The target is a bacterial protein containing a DUF5615 domain. The site addressed here combines beta-strand residues with neighbouring helices and loops, and offers a binder exposed backbone, hydrophobic side chains and charges of both signs.

The target sequence is: MPETALHILLDQNIPFDVAVWLRAQRSSWLVRHVKALGFEGRSDDFLFRWAQKEKAIVITYDEDFADSRLCPLGRHHGVIRLRVWPTTIEKTKEALDRLLHQLPTEEWIGSLIIVDNQKIRVRKL

The starting design, a helical minibinder of 68 residues, is: YNQYKGLSARQWRIAVRNFVRPNRETFLNLLKNGSSLKELVNIVKDQFYGLVKLSDKEIEAIFREVLQ

The predicted pose of the binder on its target:
Amino acid sequence: MPETALHILLDQNIPFDVAVWLRAQRSSWLVRHVKALGFEGRSDDFLFRWAQKEKAIVITYDEDFADSRLCPLGRHHGVIRLRVWPTTIEKTKEALDRLLHQLPTEEWIGSLIIVDNQKIRVRKL
Amino acid sequence: YNQYKGLSARQWRIAVRNFVRPNRETFLNLLKNGSSLKELVNIVKDQFYGLVKLSDKEIEAIFREVLQ
Repeated sequence: MPETALHILLDQNIPFDVAVWLRAQRSSWLVRHVKALGFEGRSDDFLFRWAQKEKAIVITYDEDFADSRLCPLGRHHGVIRLRVWPTTIEKTKEALDRLLHQLPTEEWIGSLIIVDNQKIRVRKL
Repeated sequence: YNQYKGLSARQWRIAVRNFVRPNRETFLNLLKNGSSLKELVNIVKDQFYGLVKLSDKEIEAIFREVLQ
């Protein structure tokens, strides 16, 4: 059976090298970046609606995407909020690497996932 | 990654097909929502870091094969 690949949208503040790295970790995944799509400067609402329409999981540093009033569960295809400091390429890759090893990717779909230096929290409907 | 160095055209067709096939529903959804076939070709080129040794028409043919 063909394996289902994830569709990922990286928020504009995530370094491009993270996209390159993630593609190397999962070569069948479709990894998009806000800047590469020409969406830089578009509202959070636009990006959230685009991701919902295109069935993409959003990866971001931005707390607003983890706010249930702005990005309610049941209204998105997945949100991964990275609580890393500093927001360097290396710290971001470390957080995503932990997530890749600790949570089956089937569980990413439709979930709110918050990744910090110590733990991964998952909220579902 | 070094896995793409030295691939023949046949090997590139396989690699591109193996990327397009698992993403079939995502690509169909992109087309439904207004993306062009040209945009899909560019997604493939970006996925492989511009290293794909296939023409645009060859990549389009893979999309036509997979997305039928």

All structures are computed, and whether a change strengthens or weakens binding is a prediction that no experiment has checked.

In the starting model, F19 in the binder's first helix rests against target S28 and L30. In the following loop, P22 touches target S28 and N23 hydrogen-bonds to its backbone. Along the second helix, T26 meets target H7, while N29, L30 and N33 engage the target's K53 and E54. In the third helix, I43 lies against target L30 and R32, and Q47 reaches target R23 and the backbone of S27. Just beyond, the binder's loop residue Y49 covers target V20 and R23. This design is the initial running best.

The first candidate carries I43A and performs about as well as the running best in silico. Alanine gives up the contact with target R32 and only grazes target L30, but the binder's F27 now settles against that leucine. This compensation may explain why shortening the side chain costs so little. With no clear gain, the change is not kept.

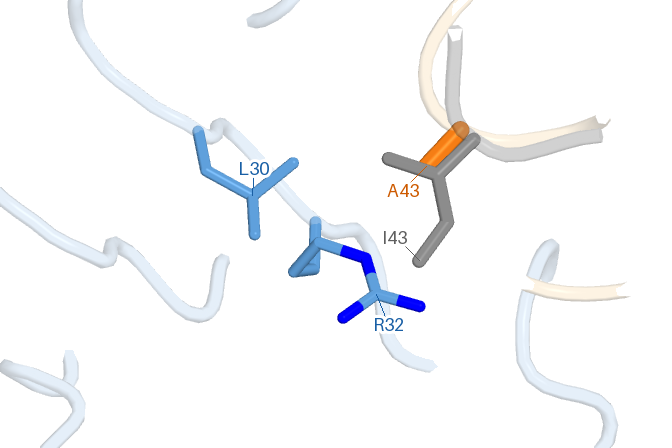
Binder change I43A beside target L30 and R32, with the old side chain in gray, the new one in orange and target residues in blue. Throughout, dashed lines are the polar contacts of just the one model drawn; only those that persist from model to model count as bonds in the text.

At the same position, I43M is expected to reduce affinity. Methionine touches target L30 and R32 just as isoleucine does, so the contacts do not explain the difference. One possibility is that its flexible chain costs more to hold in place without offering anything extra.

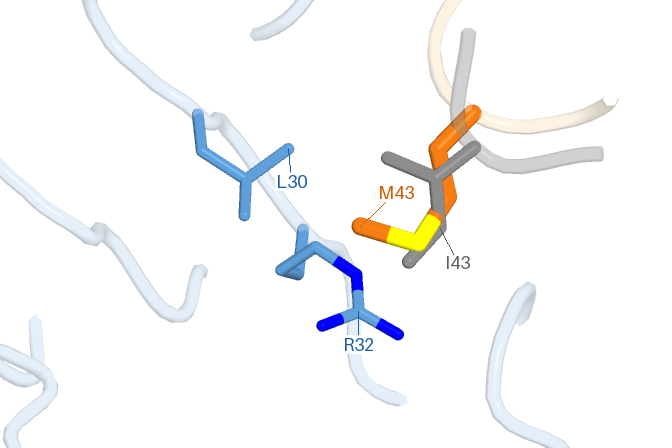
Binder change I43M, with target L30 and R32.

T26F, in the second helix, underperforms by a wide margin in silico. Threonine sits against target H7, whereas the phenylalanine variant cannot be placed reliably on the target. A large ring may simply not fit where a small, partly polar side chain does.

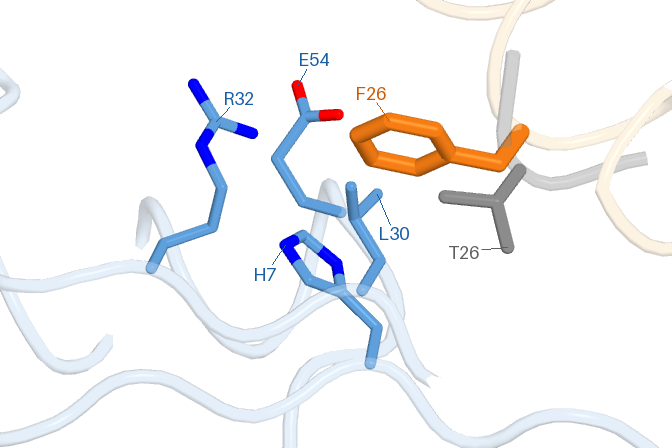
Binder change T26F, with target H7, L30, R32 and E54.

Further along that helix, N33K is expected to give a much weaker binder. Asparagine lies against target K53 and E54 and hydrogen-bonds to the glutamate; with lysine, no dependable binding arrangement emerges. A positive charge might seem a natural partner for target E54, but the longer side chain may overshoot it or be repelled by target K53.

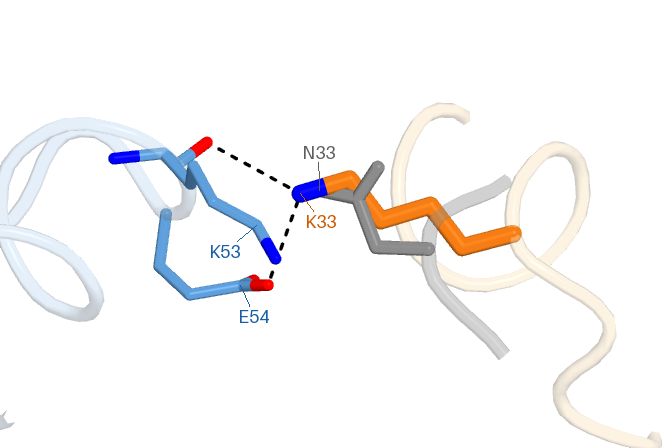
Binder change N33K, with target K53 and E54.

The candidate combining L30K and Y49W underperforms the running best in silico. Binder L30 rests on target E54, and its lysine replacement forms a salt bridge there but also approaches the like charge of target R32. Binder N33 meanwhile loses its hydrogen bond to E54. Tryptophan keeps the tyrosine's packing against target V20 and R23. The disturbed polar contacts are a plausible cause, although the effects of the two changes cannot be separated.

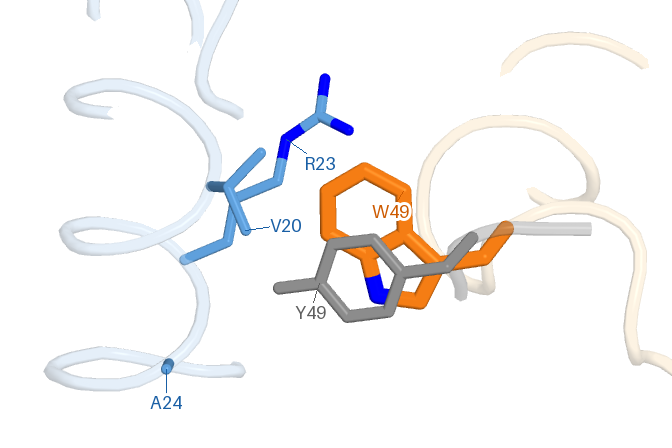
Binder change Y49W, with target V20, R23 and A24.

L31R, in the second helix, is expected to enhance affinity. Neither leucine nor arginine keeps a lasting contact with the target, so the interface offers no direct explanation. Arginine favors helices and tolerates solvent better than leucine, which could benefit the binder itself. L31R is carried forward in the running best.

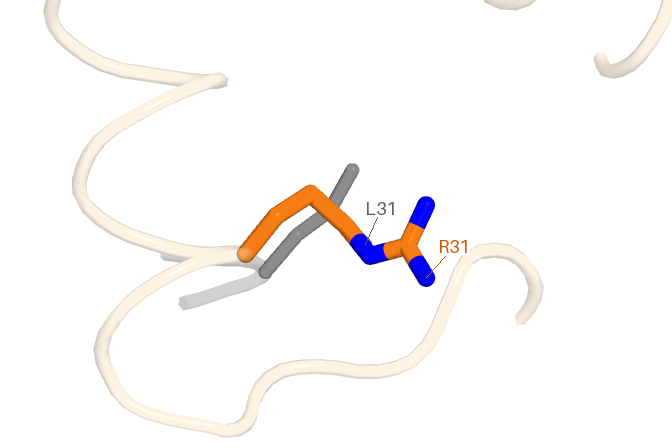
Binder change L31R, with no target residue near enough to be drawn.

Together, F27T and I43Y are expected to hurt binding severely. In the running best, F27 brushes target L30 and I43 lies against target L30 and R32; the variant has no trustworthy placement. Removing a ring from the second helix while adding one to the third may distort the surface facing that leucine, though either change could be responsible.

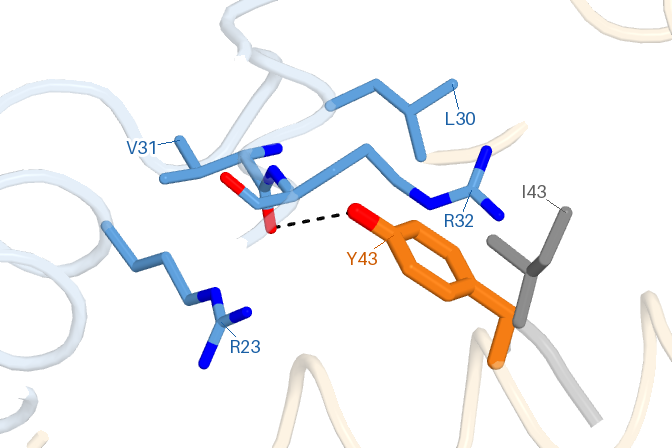
Binder change I43Y, with target R23, L30, V31 and R32.

A candidate with N23E and N33V greatly underperforms in silico. Binder N23 hydrogen-bonds to the backbone of target S28, and N33 in the running best bonds to both target E54 and the backbone of K53. Once they are replaced, the position of the binder becomes uncertain. Glutamate lacks the amide's hydrogen-bond donor and valine has no polar side-chain group, so either loss could matter.

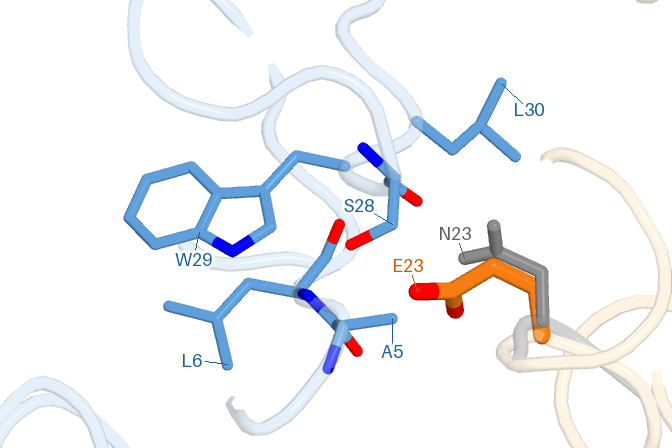
Binder change N23E laid onto the earlier design's pose, with target A5, L6, S28, W29 and L30.

Pairing A9S in the binder's first helix with K53G in one of its loops is expected to reduce affinity. Neither position engages the target consistently before or after, leaving the result unexplained by contacts. Serine favors helices less than alanine does, and glycine loosens a backbone, so the binder's fold may be less well supported.

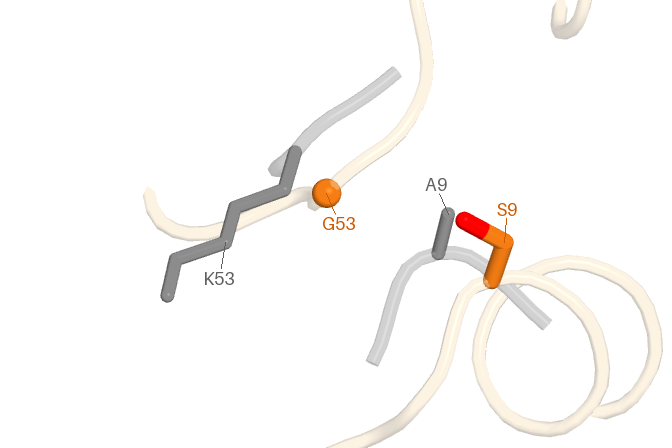
Binder changes A9S and K53G, with no target residue close enough to appear.

With V16I in the first helix and N42A in the third, the next candidate outperforms the running best in silico. Neither position holds a contact with the target in either form, yet the interface shifts. Binder F27 and Q47 now lie against target L30, and Q47 gains a hydrogen bond to the backbone of target V31. Fuller internal packing from isoleucine or a steadier helix from alanine might position these residues better. Both changes are carried forward, with their individual contributions unknown.

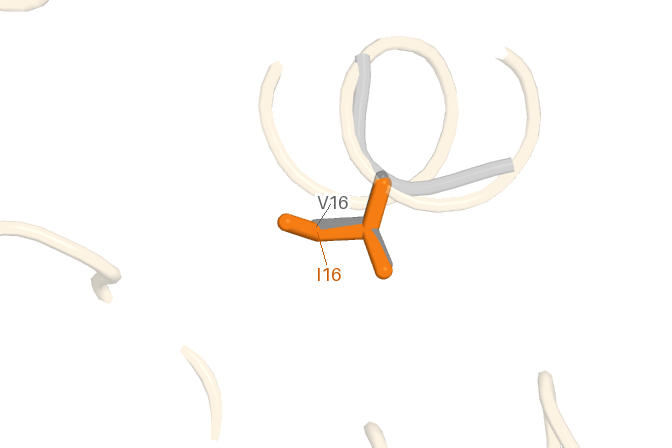
Binder change V16I, with no target residue within drawing distance.

Y49G is expected to make a weaker binder. The tyrosine covers target V20 and R23, and glycine, having no side chain, leaves that patch bare. Across the interface, binder N33 also loses its hydrogen bond to the backbone of target K53, suggesting that the effect extends beyond the altered loop.

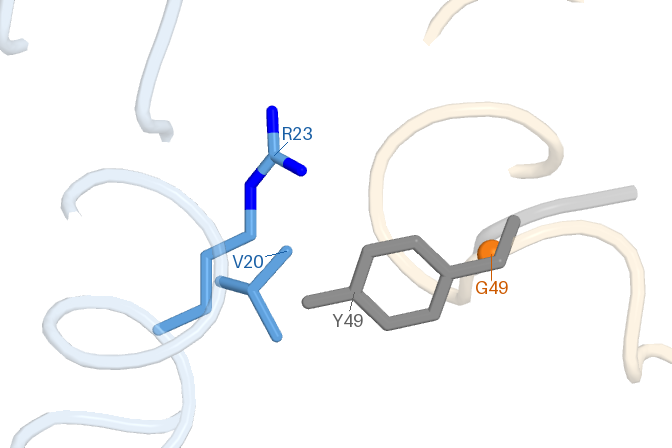
Binder change Y49G, with target V20 and R23.

Placing leucine there instead, Y49L, is expected to reduce affinity sharply. Leucine still reaches target V20 but not R23, and binder Q47 slips away from target L30. A flat aromatic ring probably suits the arginine better than a branched aliphatic group. Since leucine fares worse than glycine, however, lost packing cannot be the whole explanation, and its shape may also disturb its neighbours.

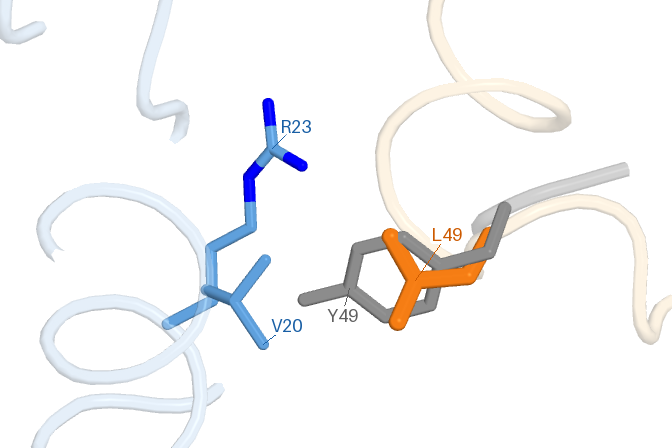
Binder change Y49L, with target V20 and R23.

In the third helix, Q47R underperforms in silico. The glutamine of the running best lies against target R23 and L30, and hydrogen-bonds to R23 and to the backbone of W29 and V31. Arginine retains the packing on target R23 but bonds to the backbone of S27 instead. Binder I43 also loses touch with target L30, and Y49 with target R23. An amide can both donate and accept hydrogen bonds, which probably suits this spot better than a positively charged donor.

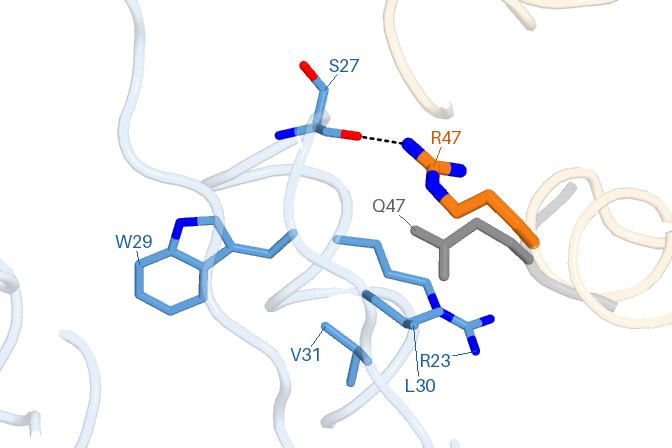
Binder change Q47R, with target R23, S27, W29, L30 and V31.

V44I, in the same helix, is expected to help binding. Neither valine nor isoleucine contacts the target persistently, but binder F19 now extends its packing to target W29. The additional methylene group may adjust how the binder's helices fit together and so present F19 more favorably. The change joins the running best.

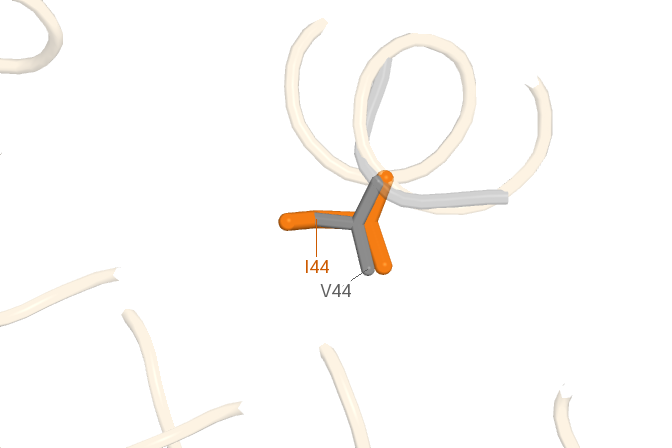
Binder change V44I, with no target residue near enough to be shown.

The Q47H candidate is expected to be a far weaker binder. Histidine exchanges the glutamine's network with target R23, W29, L30 and V31 for a hydrogen bond to the backbone of S27. Binder Y49 also comes away from both target V20 and R23. Although histidine can donate and accept hydrogen bonds, its rigid ring apparently cannot reproduce the reach and geometry of glutamine.

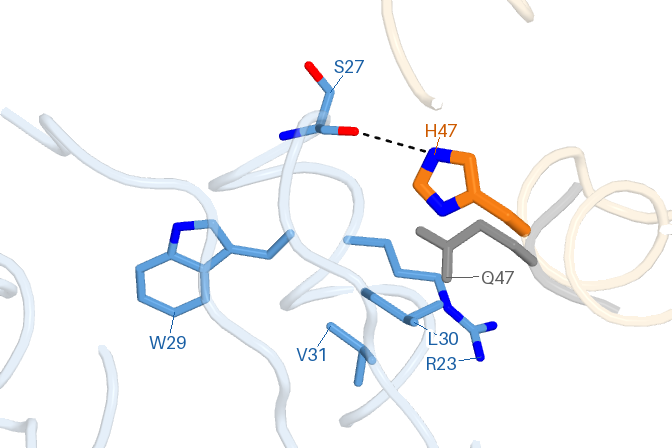
Binder change Q47H, with target R23, S27, W29, L30 and V31.

Enlarging the aromatic residue in the first helix, F19W, is expected to hurt binding. Phenylalanine rests on target S28, W29 and L30. Tryptophan keeps S28 and L30 and adds a hydrogen bond to the backbone of target S27, but loses W29. The fit of the smaller ring seems to be worth more than the added bond.

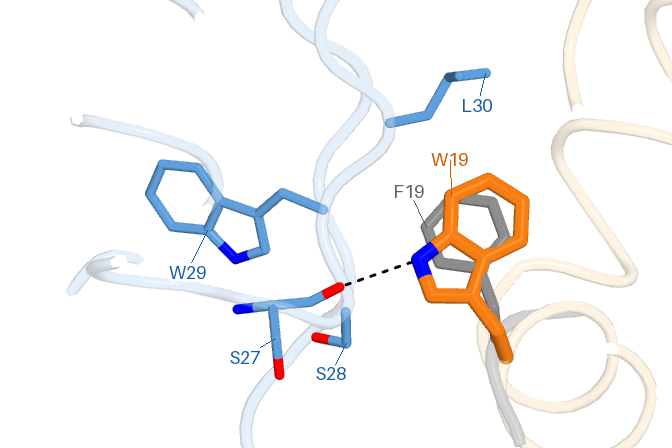
Binder change F19W, with target S27, S28, W29 and L30.

The combination of N33Q and D46W underperforms heavily in silico. Glutamine at position 33 still touches target E54, but lacks the asparagine's hydrogen bonds and its contact with target K53. In the third helix, tryptophan replaces the aspartate's salt bridge to target R23 with packing against R23 and A36. Binder Q47 also loses its bonds to target R23 and the V31 backbone, along with its packing on target L30. Polar contacts thus erode on both sides of the site, and neither change can be blamed alone.

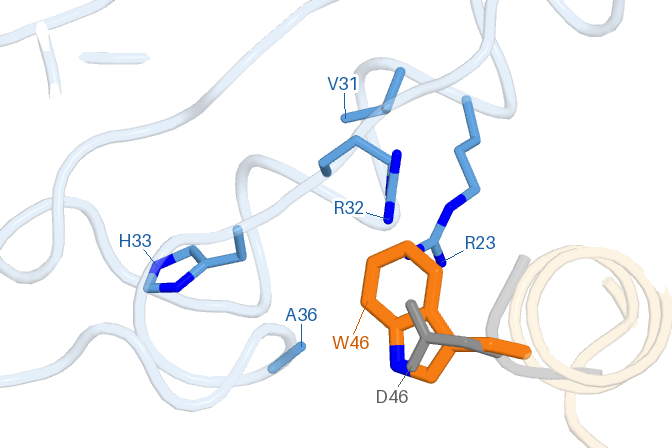
Binder change D46W, with target R23, V31, R32, H33 and A36.

The best design overall carries V16I, L31R, N42A and V44I. It is expected to be a much stronger binder than the starting design, and its interface is predicted with confidence.

Its sequence is: YNQYKGLSARQWRIAIRNFVRPNRETFLNLRKNGSSLKELVAIIKDQFYGLVKLSDKEIEAIFREVLQ

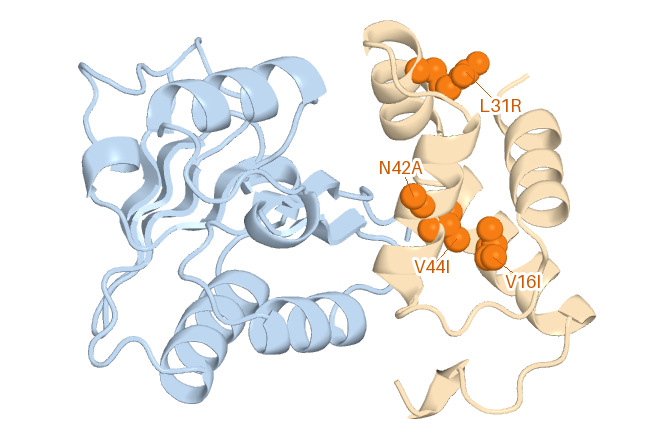
The whole final complex, with the target in pale blue, the binder in pale orange and the side chains that differ from the start as orange spheres.

Against this target, the predictions favor a binder that surrounds target L30 with hydrophobic side chains and meets the nearby backbone with well-placed amides. Phenylalanine at binder position 19 spans target S28, W29 and L30, supported at the leucine by F27 and I43; position 43 tolerates alanine better than methionine. Target R23 is best met by an acid at binder position 46, glutamine at 47 and tyrosine at 49. In the final model the glutamine also bonds to the target backbone, while the tyrosine covers target V20 and hydrogen-bonds to R23. Elsewhere the favored design keeps compact side chains: P22 and N23 at target S28, T26 at target H7, and N29 and N33 at target K53 and E54, with the binder's uncharged L30 alongside.

The predictions disfavor larger rings at binder positions 19 and 26, positive charge at 33 or 47, histidine at 47 and loss of the aromatic ring at 49. They also caution against gaining a hydrogen bond or salt bridge at the expense of existing contacts. Every retained change lies at a position without lasting target contact, so what they favor here is preserving the interface side chains while adjusting the helices that present them.